# An antibody Fv against a chagasin domain protein

The surface this antibody covers is a run of beta strands with adjoining loops and a short helical stretch, where aromatic side chains lie among acidic and polar ones. It belongs to the proteinase inhibitor I42 chagasin domain-containing protein of Mycobacteroides.

Target sequence: MRGWGLAVLLVGAVGCSSPVEQVSPSRTPVSSPGADVVATDFDNGGRVQLRVGQVFDIVLADDYETTNCQWHDKNGYDWAVLQPLGSLYDPHKKPPDGSQNATYTSRFTAKGPGAVHVTLSEEDNAYPPRVARSFSIDVDVTTESVNS

Starting design: VH: EVQLQESGPSLVKPSQTLSLTCSVTGDSVTSQEWSWIRKFPGNKLEYMGYILYKRIRPYHPSLKSRISITRDTSKNQYYLQLNSVTTEDTATYYCASQFLTVWGAGTTVTVSS VL: DIVLTQSPATLSVTPGDSVSLSCRASQSVKSGLHWYQQKSHESPRLLIKYANELASGIPSRFSGSGSGTDFTLSINSVETEDFGMYFCQQMYSTPYTFGGGTKLEIK

Structure prediction before any mutation:
């Protein structure tokens, strides 16, 4: 009576072990309504430049329902330079690379001139948490550029 | 305009589970991080945790094993469960929006035999 | 855990006085410090966010200053409706923590 194949689905419960994650390159810019600048998984370890007053979104692949892991802003950067405005998990918005079924968005506003290093980590609920993936980006905020 | 209202029992016996409801109007329970905070006798405030969609974000470490925060999108509500309560869990419990900008009125829960 | 220490514990003043309330963090929270007012029988109300940004609908007699570890809430010309409890709170580092509060009372 009891089948062998389907009973083995339990493998996915160990930490943040994801289903197969594939990165399909996207050459098109990612749109995020209300944001002036958008970074994605492709910008991991990179750098972005903002002007004071701009809205900046970090949009990452996510699939909490499958992975049971959550993105967290690790903080530690100066909120007088880059101020967090909140985060959103959208179970119906796929990332541009098609690697996951959902997206996590962290939104910021460029508050004042300076440079910060932003780190996010995808963590399970263990204590201490285990990290499945990490994202980081250097953010430079300037006043308006002057080329005179 | 976002409004929050707590509801639940005012008296819970030791070792039982405290269950509270936060009703959200003016926004979706899935749109942001929704928090639970409590205020003990003597005016000490403690941040208990939050929920974003189905995802439960870090609880206060001292509560980790006893706390659960869940939601129901059809009722636009989110919930606090606190297991194995003692008299030390007697407090006024508040729900709050992201960054604690909007608070509910609070509900006082006494844990007593 | 980041400990927030508020002083004084109680401040007795006459309406019209200008006052300053202190909040000190055990380690830097940069600008991630917020101030709340709680009157008797009411829920807390956000006054100041991000150390110095006045929250929507809050009278301009309230202001905040400081960064890092030392923060101040100032009330210029205290009004009778201002009496109550004042709490600082940090959301810079988990677990998020609150100060012990300052009670502002009529002299």

Nothing here is measured: every structure and outcome is a computed prediction. Each trial mutates the incumbent, the best design so far. Binder residues are marked VH or VL, and unmarked residues belong to the target. Numbering is sequential along each chain and follows no antibody scheme.

## CDR-H2 and CDR-H1 against the strands

VH R57 rests against H72 and hydrogen bonds to it. Does VH R57Y improve binding, or is it a liability? It improves predicted binding and is carried forward. The tyrosine keeps both interactions with H72, lies against Q70 and hydrogen bonds to E123. A ring with a polar tip seems to suit this flat, polar patch.

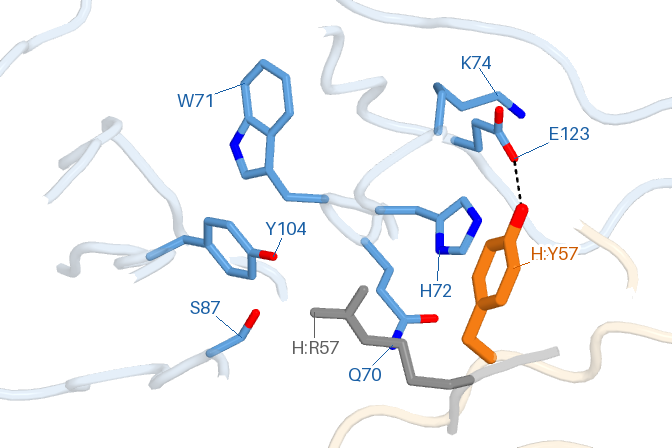
VH R57Y near Q70, H72 and E123, with the old side chain gray, the new one orange and target residues blue. In every panel, a dashed line is a polar contact in that particular model; only those that persist from model to model count as bonds in the text.

VH S31 and VH Q32 make no lasting contact with the target. Is VH S31G/Q32R worth synthesizing for tighter binding? Likely yes: it is predicted to bind better, and both mutations stay. The glycine forms a backbone-to-backbone hydrogen bond with Y89, while the arginine only grazes S87 and L88. The loop may now fit the strand more closely, though this trial cannot divide the credit.

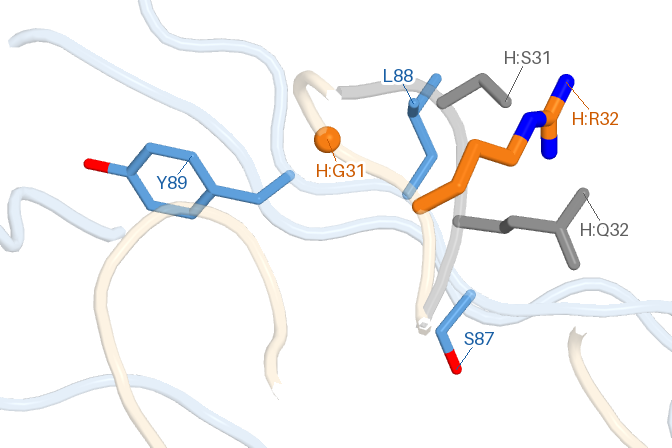
VH S31G/Q32R beside S87, L88 and Y89, with the old binder overlaid on the new pose.

## The patches around Y89 and W79

VH Y53 sits against Y64, E65, Y89 and P91 and hydrogen bonds to E65, while VL M91 in CDR-L3 leans on W79. Should VH Y53G/VL M91G be considered a gain-of-binding variant? No, it is predicted to lose binding. The VH glycine only brushes Y64 and Y89, and the VL glycine N75 and W79. Removing the side chains probably leaves aromatic surface uncovered at both sites.

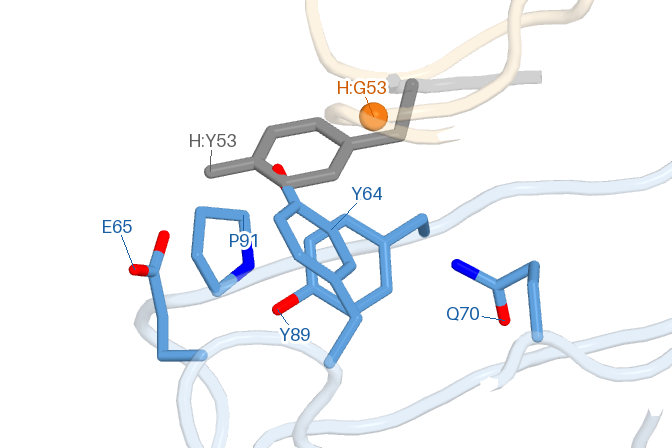
VH Y53G among Y64, E65, Y89 and P91.

Next to VH Y53 and its patch, VH L52 contacts Y89 and Y104, and its backbone bonds to Q70. Does VH L52V/Y53V retain, exceed or fall short of the incumbent's binding? It falls far short in the prediction. VH V52 touches only Q70, and VH V53 keeps Y64 and Y89 but loses E65 and P91. Valines appear too short to fill this space.

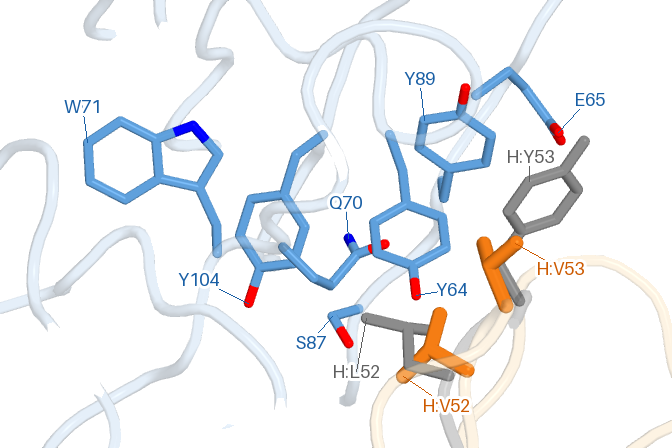
VH L52V/Y53V with Y64, E65, Q70, Y89 and Y104.

VH I56 only skims N125, whereas VH Y53 spans the patch from E65 to P91. How does VH Y53M/I56L affect the thermodynamic favourability of binding? The computed favourability drops sharply. The leucine still skims N125. The methionine reaches Y64, Q70 and Y89 but misses E65 and P91, and VH K54 loses its salt bridge to E65. Hydrophobic bulk may be a poor substitute for tyrosine's ring and hydroxyl, although the leucine could share the blame.

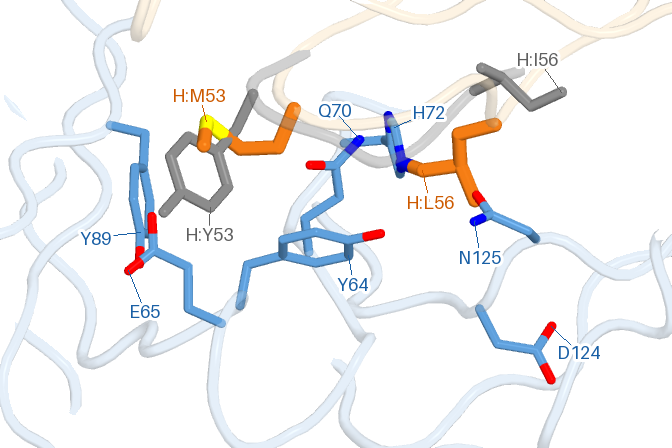
VH Y53M/I56L near Y64, E65, Y89 and N125, with the old binder overlaid on the new pose.

VH E33 in CDR-H1 hydrogen bonds to S87, as VH Y53 does to E65. How would VH E33Q/Y53L change the interaction with the target? It is expected to weaken it. The glutamine hardly reaches S87, and the leucine contacts Y64, Q70 and Y89 without engaging E65. New hydrogen bonds from VH Y50 to H72 and from VH Q98 to S87 apparently do not compensate.

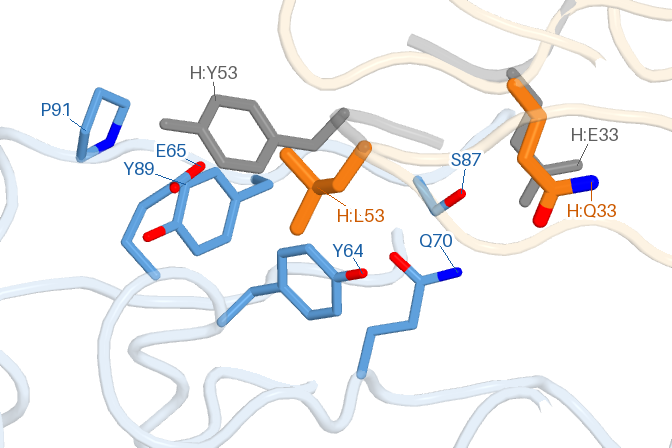
VH E33Q/Y53L with Y64, E65, S87 and Y89.

Does VH Y53G/I56P, replacing the ring on the Y89 patch and the side chain that skims N125, improve binding or is it a liability? It is a predicted liability. The glycine grazes Y64 and Q70, the proline makes no lasting contact, and VH R55 trades its bonds to the E123 and D124 backbone for one to N68. Both the missing ring and a loop reshaped by proline could contribute.

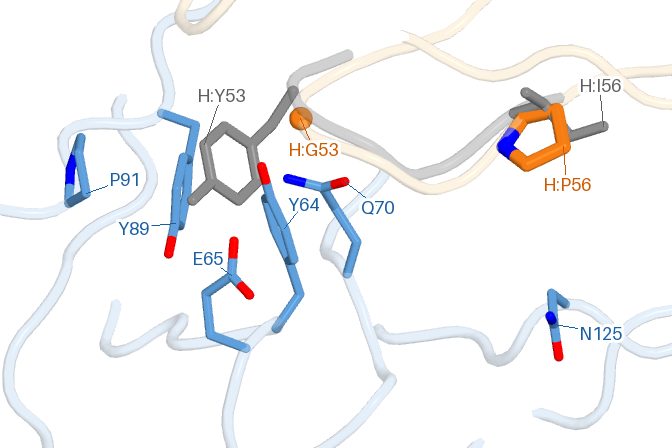
VH Y53G/I56P near Y64, Q70, Y89 and N125.

VH F99 in CDR-H3 covers W79, P84, L85 and G86, and VL S31 in CDR-L1 hydrogen bonds to D78 and the A80 backbone. Is VH F99H/VL S31H worth making for tighter binding? Probably not; predicted binding looks unchanged, so the incumbent stays. VH H99 keeps P84 and L85, while VL H31 bonds to D78 and rests on A80. Histidine, both flat and polar, may partly fill each role.

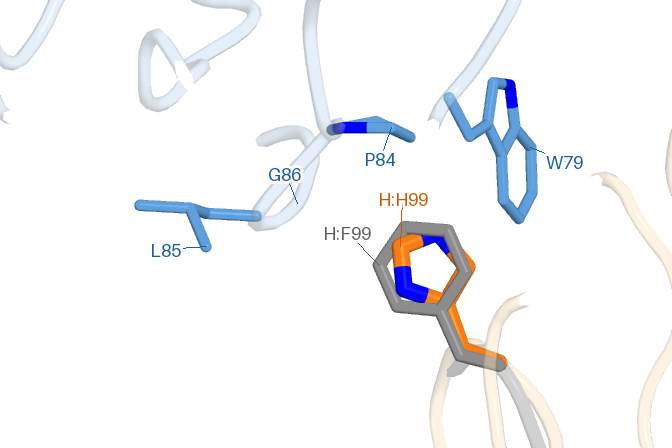
VH F99H against W79, P84, L85 and G86.

## CDR-H1 and the strand from S87 to Y89

In the incumbent, VH E33 still bonds to S87 and VH Y53 still covers the Y89 patch. Does VH E33K/Y53G count as a gain-of-binding variant? No, it loses binding in the model. The lysine scarcely meets S87, the glycine brushes Y64 and Q70, and VH Q98 loses its bond to the S87 backbone. The effect of reversing the charge cannot be separated from that of removing the ring.

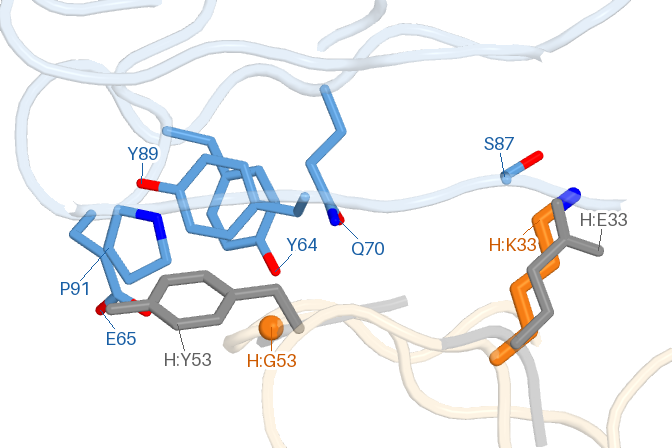
VH E33K/Y53G with Y64, Q70, S87 and Y89.

VH G31 pairs with the Y89 backbone, and VL S31 bonds to D78 and A80. Does VH G31K/VL S31I match, exceed or fall short of the incumbent? Its predicted binding falls short. The lysine keeps the backbone bond, contacts L88 and Y89 and forms a salt bridge with D90. The isoleucine lies on W79 and A80 but cannot make serine's hydrogen bonds. Losing those bonds, or glycine's backbone freedom, may outweigh the new contacts.

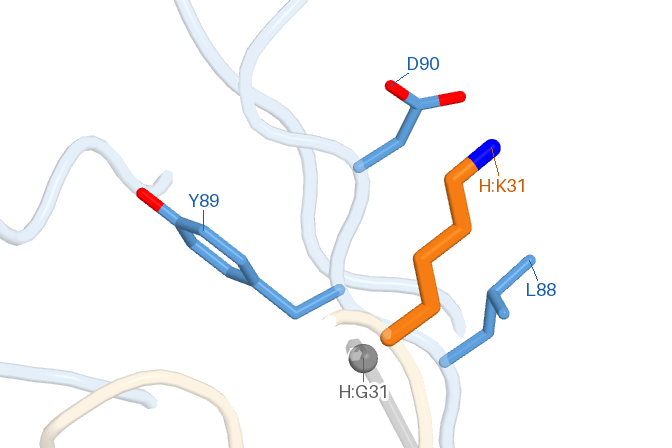
VH G31K beside L88, Y89 and D90.

VH G31 meets Y89 through backbone alone. How is the favourability of binding affected by VH G31S, which restores the starting residue? It is predicted to go down. The bond to Y89 survives, so the local contacts do not explain the loss. This single mutation shows that the model prefers glycine here, perhaps because it lets the loop meet the strand with less strain.

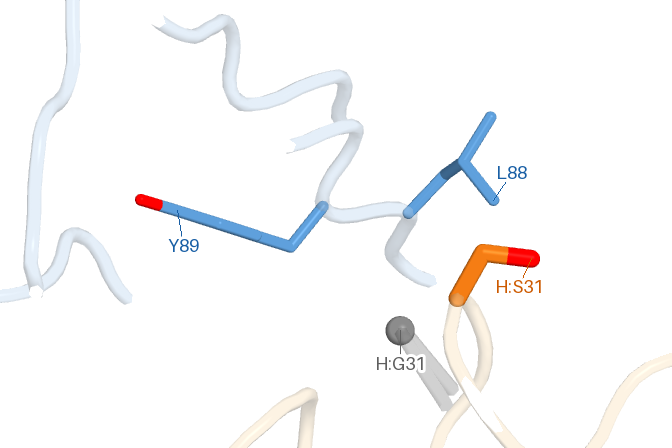
VH G31S beside L88 and Y89.

## CDR-H2 around Q70, and CDR-H3 at S87

VH R55 contacts Y64, Q70, D124 and N125, with a salt bridge to E123 and hydrogen bonds to N125 and the E123 and D124 backbone. VH Q98 rests on G86 and bonds to the S87 backbone. How would VH R55M/Q98E change the interaction? It is predicted to strengthen it, and both mutations join the incumbent. The methionine lies among Y64, C69, Q70, D124 and N125, its backbone bonded to Q70, while the glutamate keeps glutamine's contacts. Snug nonpolar packing may be worth more here than polar bonds that require stripping water from a charge.

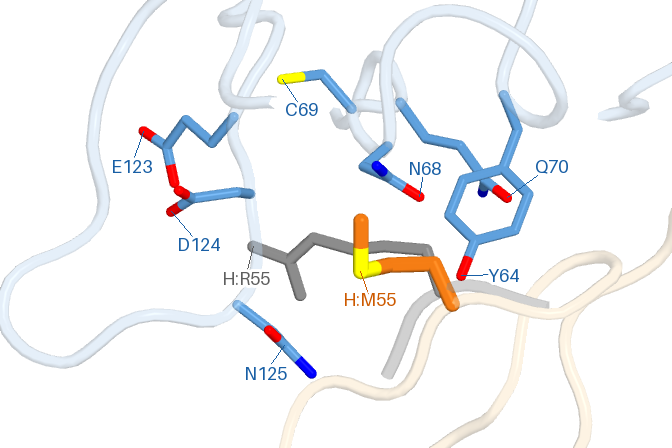
VH R55M among Y64, C69, Q70, E123, D124 and N125.

VH M55 now fills the space between Y64, C69, Q70 and the D124 loop. Does VH M55R alone help binding, or is it a liability? It is a large predicted liability. The arginine regains bonds to the E123 and D124 backbone but loses the C69 contact and the backbone bond to Q70. With VH E98 held constant, this isolates a benefit of methionine, plausibly its fit and lack of charge.

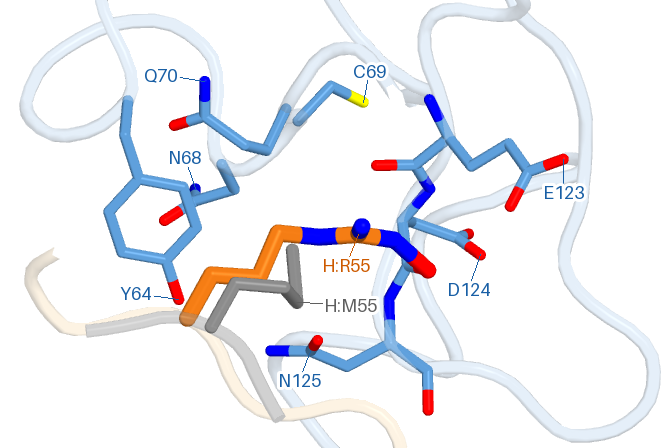
VH M55R with Y64, C69, Q70, E123 and D124.

Beside the closely packed VH M55, VH I56 still only skims N125. Is VH M55R/I56P worth synthesizing for tighter binding? No, it is expected to bind far worse. The arginine turns toward N68, the proline has no lasting contact, and VH L52 loses its backbone bond to Q70. Arginine alone already causes a large drop, so proline's share is unclear.

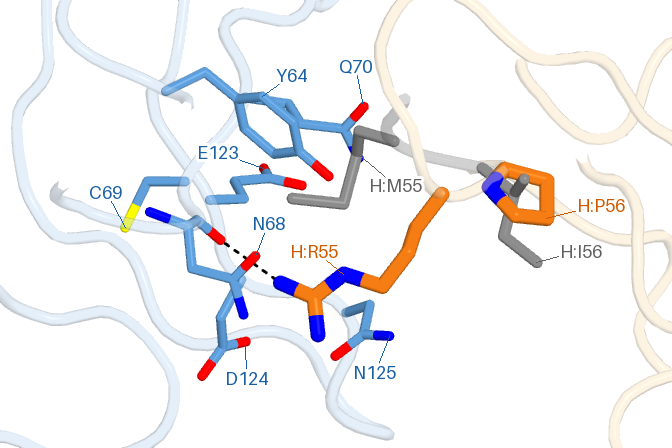
VH M55R/I56P near Y64, N68, Q70 and N125.

The VH L52 side chain nestles against Y89 and Y104. Should VH L52A be considered a gain-of-binding variant? No, predicted binding falls steeply. Alanine keeps the backbone bond to Q70 but reaches neither tyrosine, and VH Y53 loses its hold on E65. The leucine probably both fills a hydrophobic hollow and positions its neighbour, which also fits the valine trial.

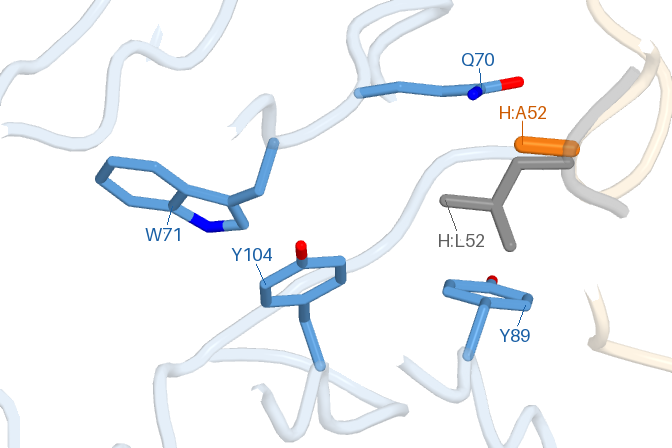
VH L52A with Q70, W71, Y89 and Y104.

## From W79 to the Y89 strand

VL Y50 in CDR-L2 lies on W79 and Q83, and VL M91 also touches W79. Does VL Y50Q/M91R retain, exceed or fall short of the incumbent's binding? It roughly retains it in the prediction, and is not carried forward. The glutamine contacts W79 and bonds to its backbone, while the arginine only grazes N75 and W79. The new bond may offset the lost packing.

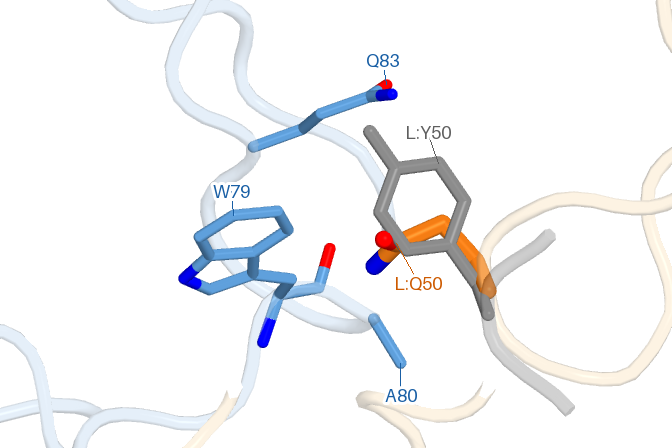
VL Y50Q beside W79, A80 and Q83.

VH G31 bonds to the Y89 backbone, and VH E98 rests on G86 and bonds to the S87 backbone. What does VH G31S/E98Q do to the favourability of binding? It lowers it greatly in the model. The serine keeps the Y89 bond, while the glutamine stays on G86 but loses the S87 bond. VH G31S alone costs less on an earlier incumbent, which suggests that the glutamate helps, although no trial mutates it alone.

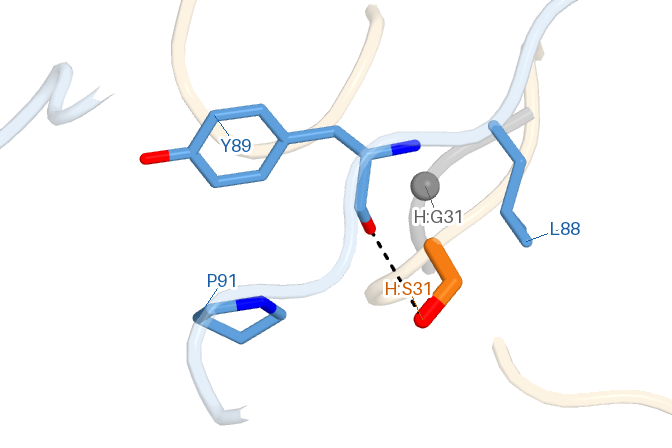
VH G31S near L88, Y89 and P91.

## The whole interface

The best design is that of trial 12, which carries VH S31G/Q32R/R55M/R57Y/Q98E and an unchanged VL. It is predicted to bind far better than the start, with a confidently modelled interface.

Final design: VH: EVQLQESGPSLVKPSQTLSLTCSVTGDSVTGREWSWIRKFPGNKLEYMGYILYKMIYPYHPSLKSRISITRDTSKNQYYLQLNSVTTEDTATYYCASEFLTVWGAGTTVTVSS VL: DIVLTQSPATLSVTPGDSVSLSCRASQSVKSGLHWYQQKSHESPRLLIKYANELASGIPSRFSGSGSGTDFTLSINSVETEDFGMYFCQQMYSTPYTFGGGTKLEIK

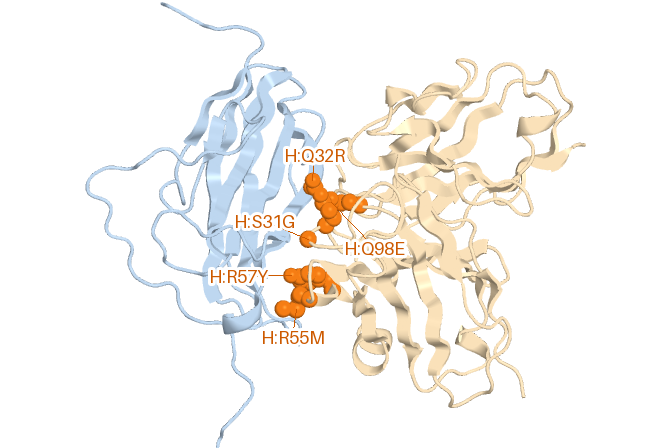
The final complex, with the target pale blue, the binder pale orange and side chains that differ from the start as orange spheres.

The predictions favour a binder anchored by CDR-H2. They favour leucine at VH 52 to reach Y89 and Y104, methionine at VH 55 between Y64 and the D124 loop, and tyrosine at VH 57 against H72, each supported by a single mutation. Tyrosine also appears to suit VH 53, with its ring on Y64, Y89 and P91 and a hydrogen bond to E65. Every variant lacking it fares worse, though each carries a second mutation.

Along the strand, the predictions favour glycine at VH 31 and, less certainly, glutamates at VH 33 and VH 98 near S87. The contribution of VH R32 is not isolated. The W79 side looks more tolerant, accepting paired polar replacements with little predicted change.

The changes to avoid are shortening VH 52, removing the ring at VH 53 and adding a side chain at VH 31. Arginine is also disfavoured at VH 55 and VH 57, even with acidic target residues nearby: on this surface, predicted binding seems to depend more on close fit than on added positive charge.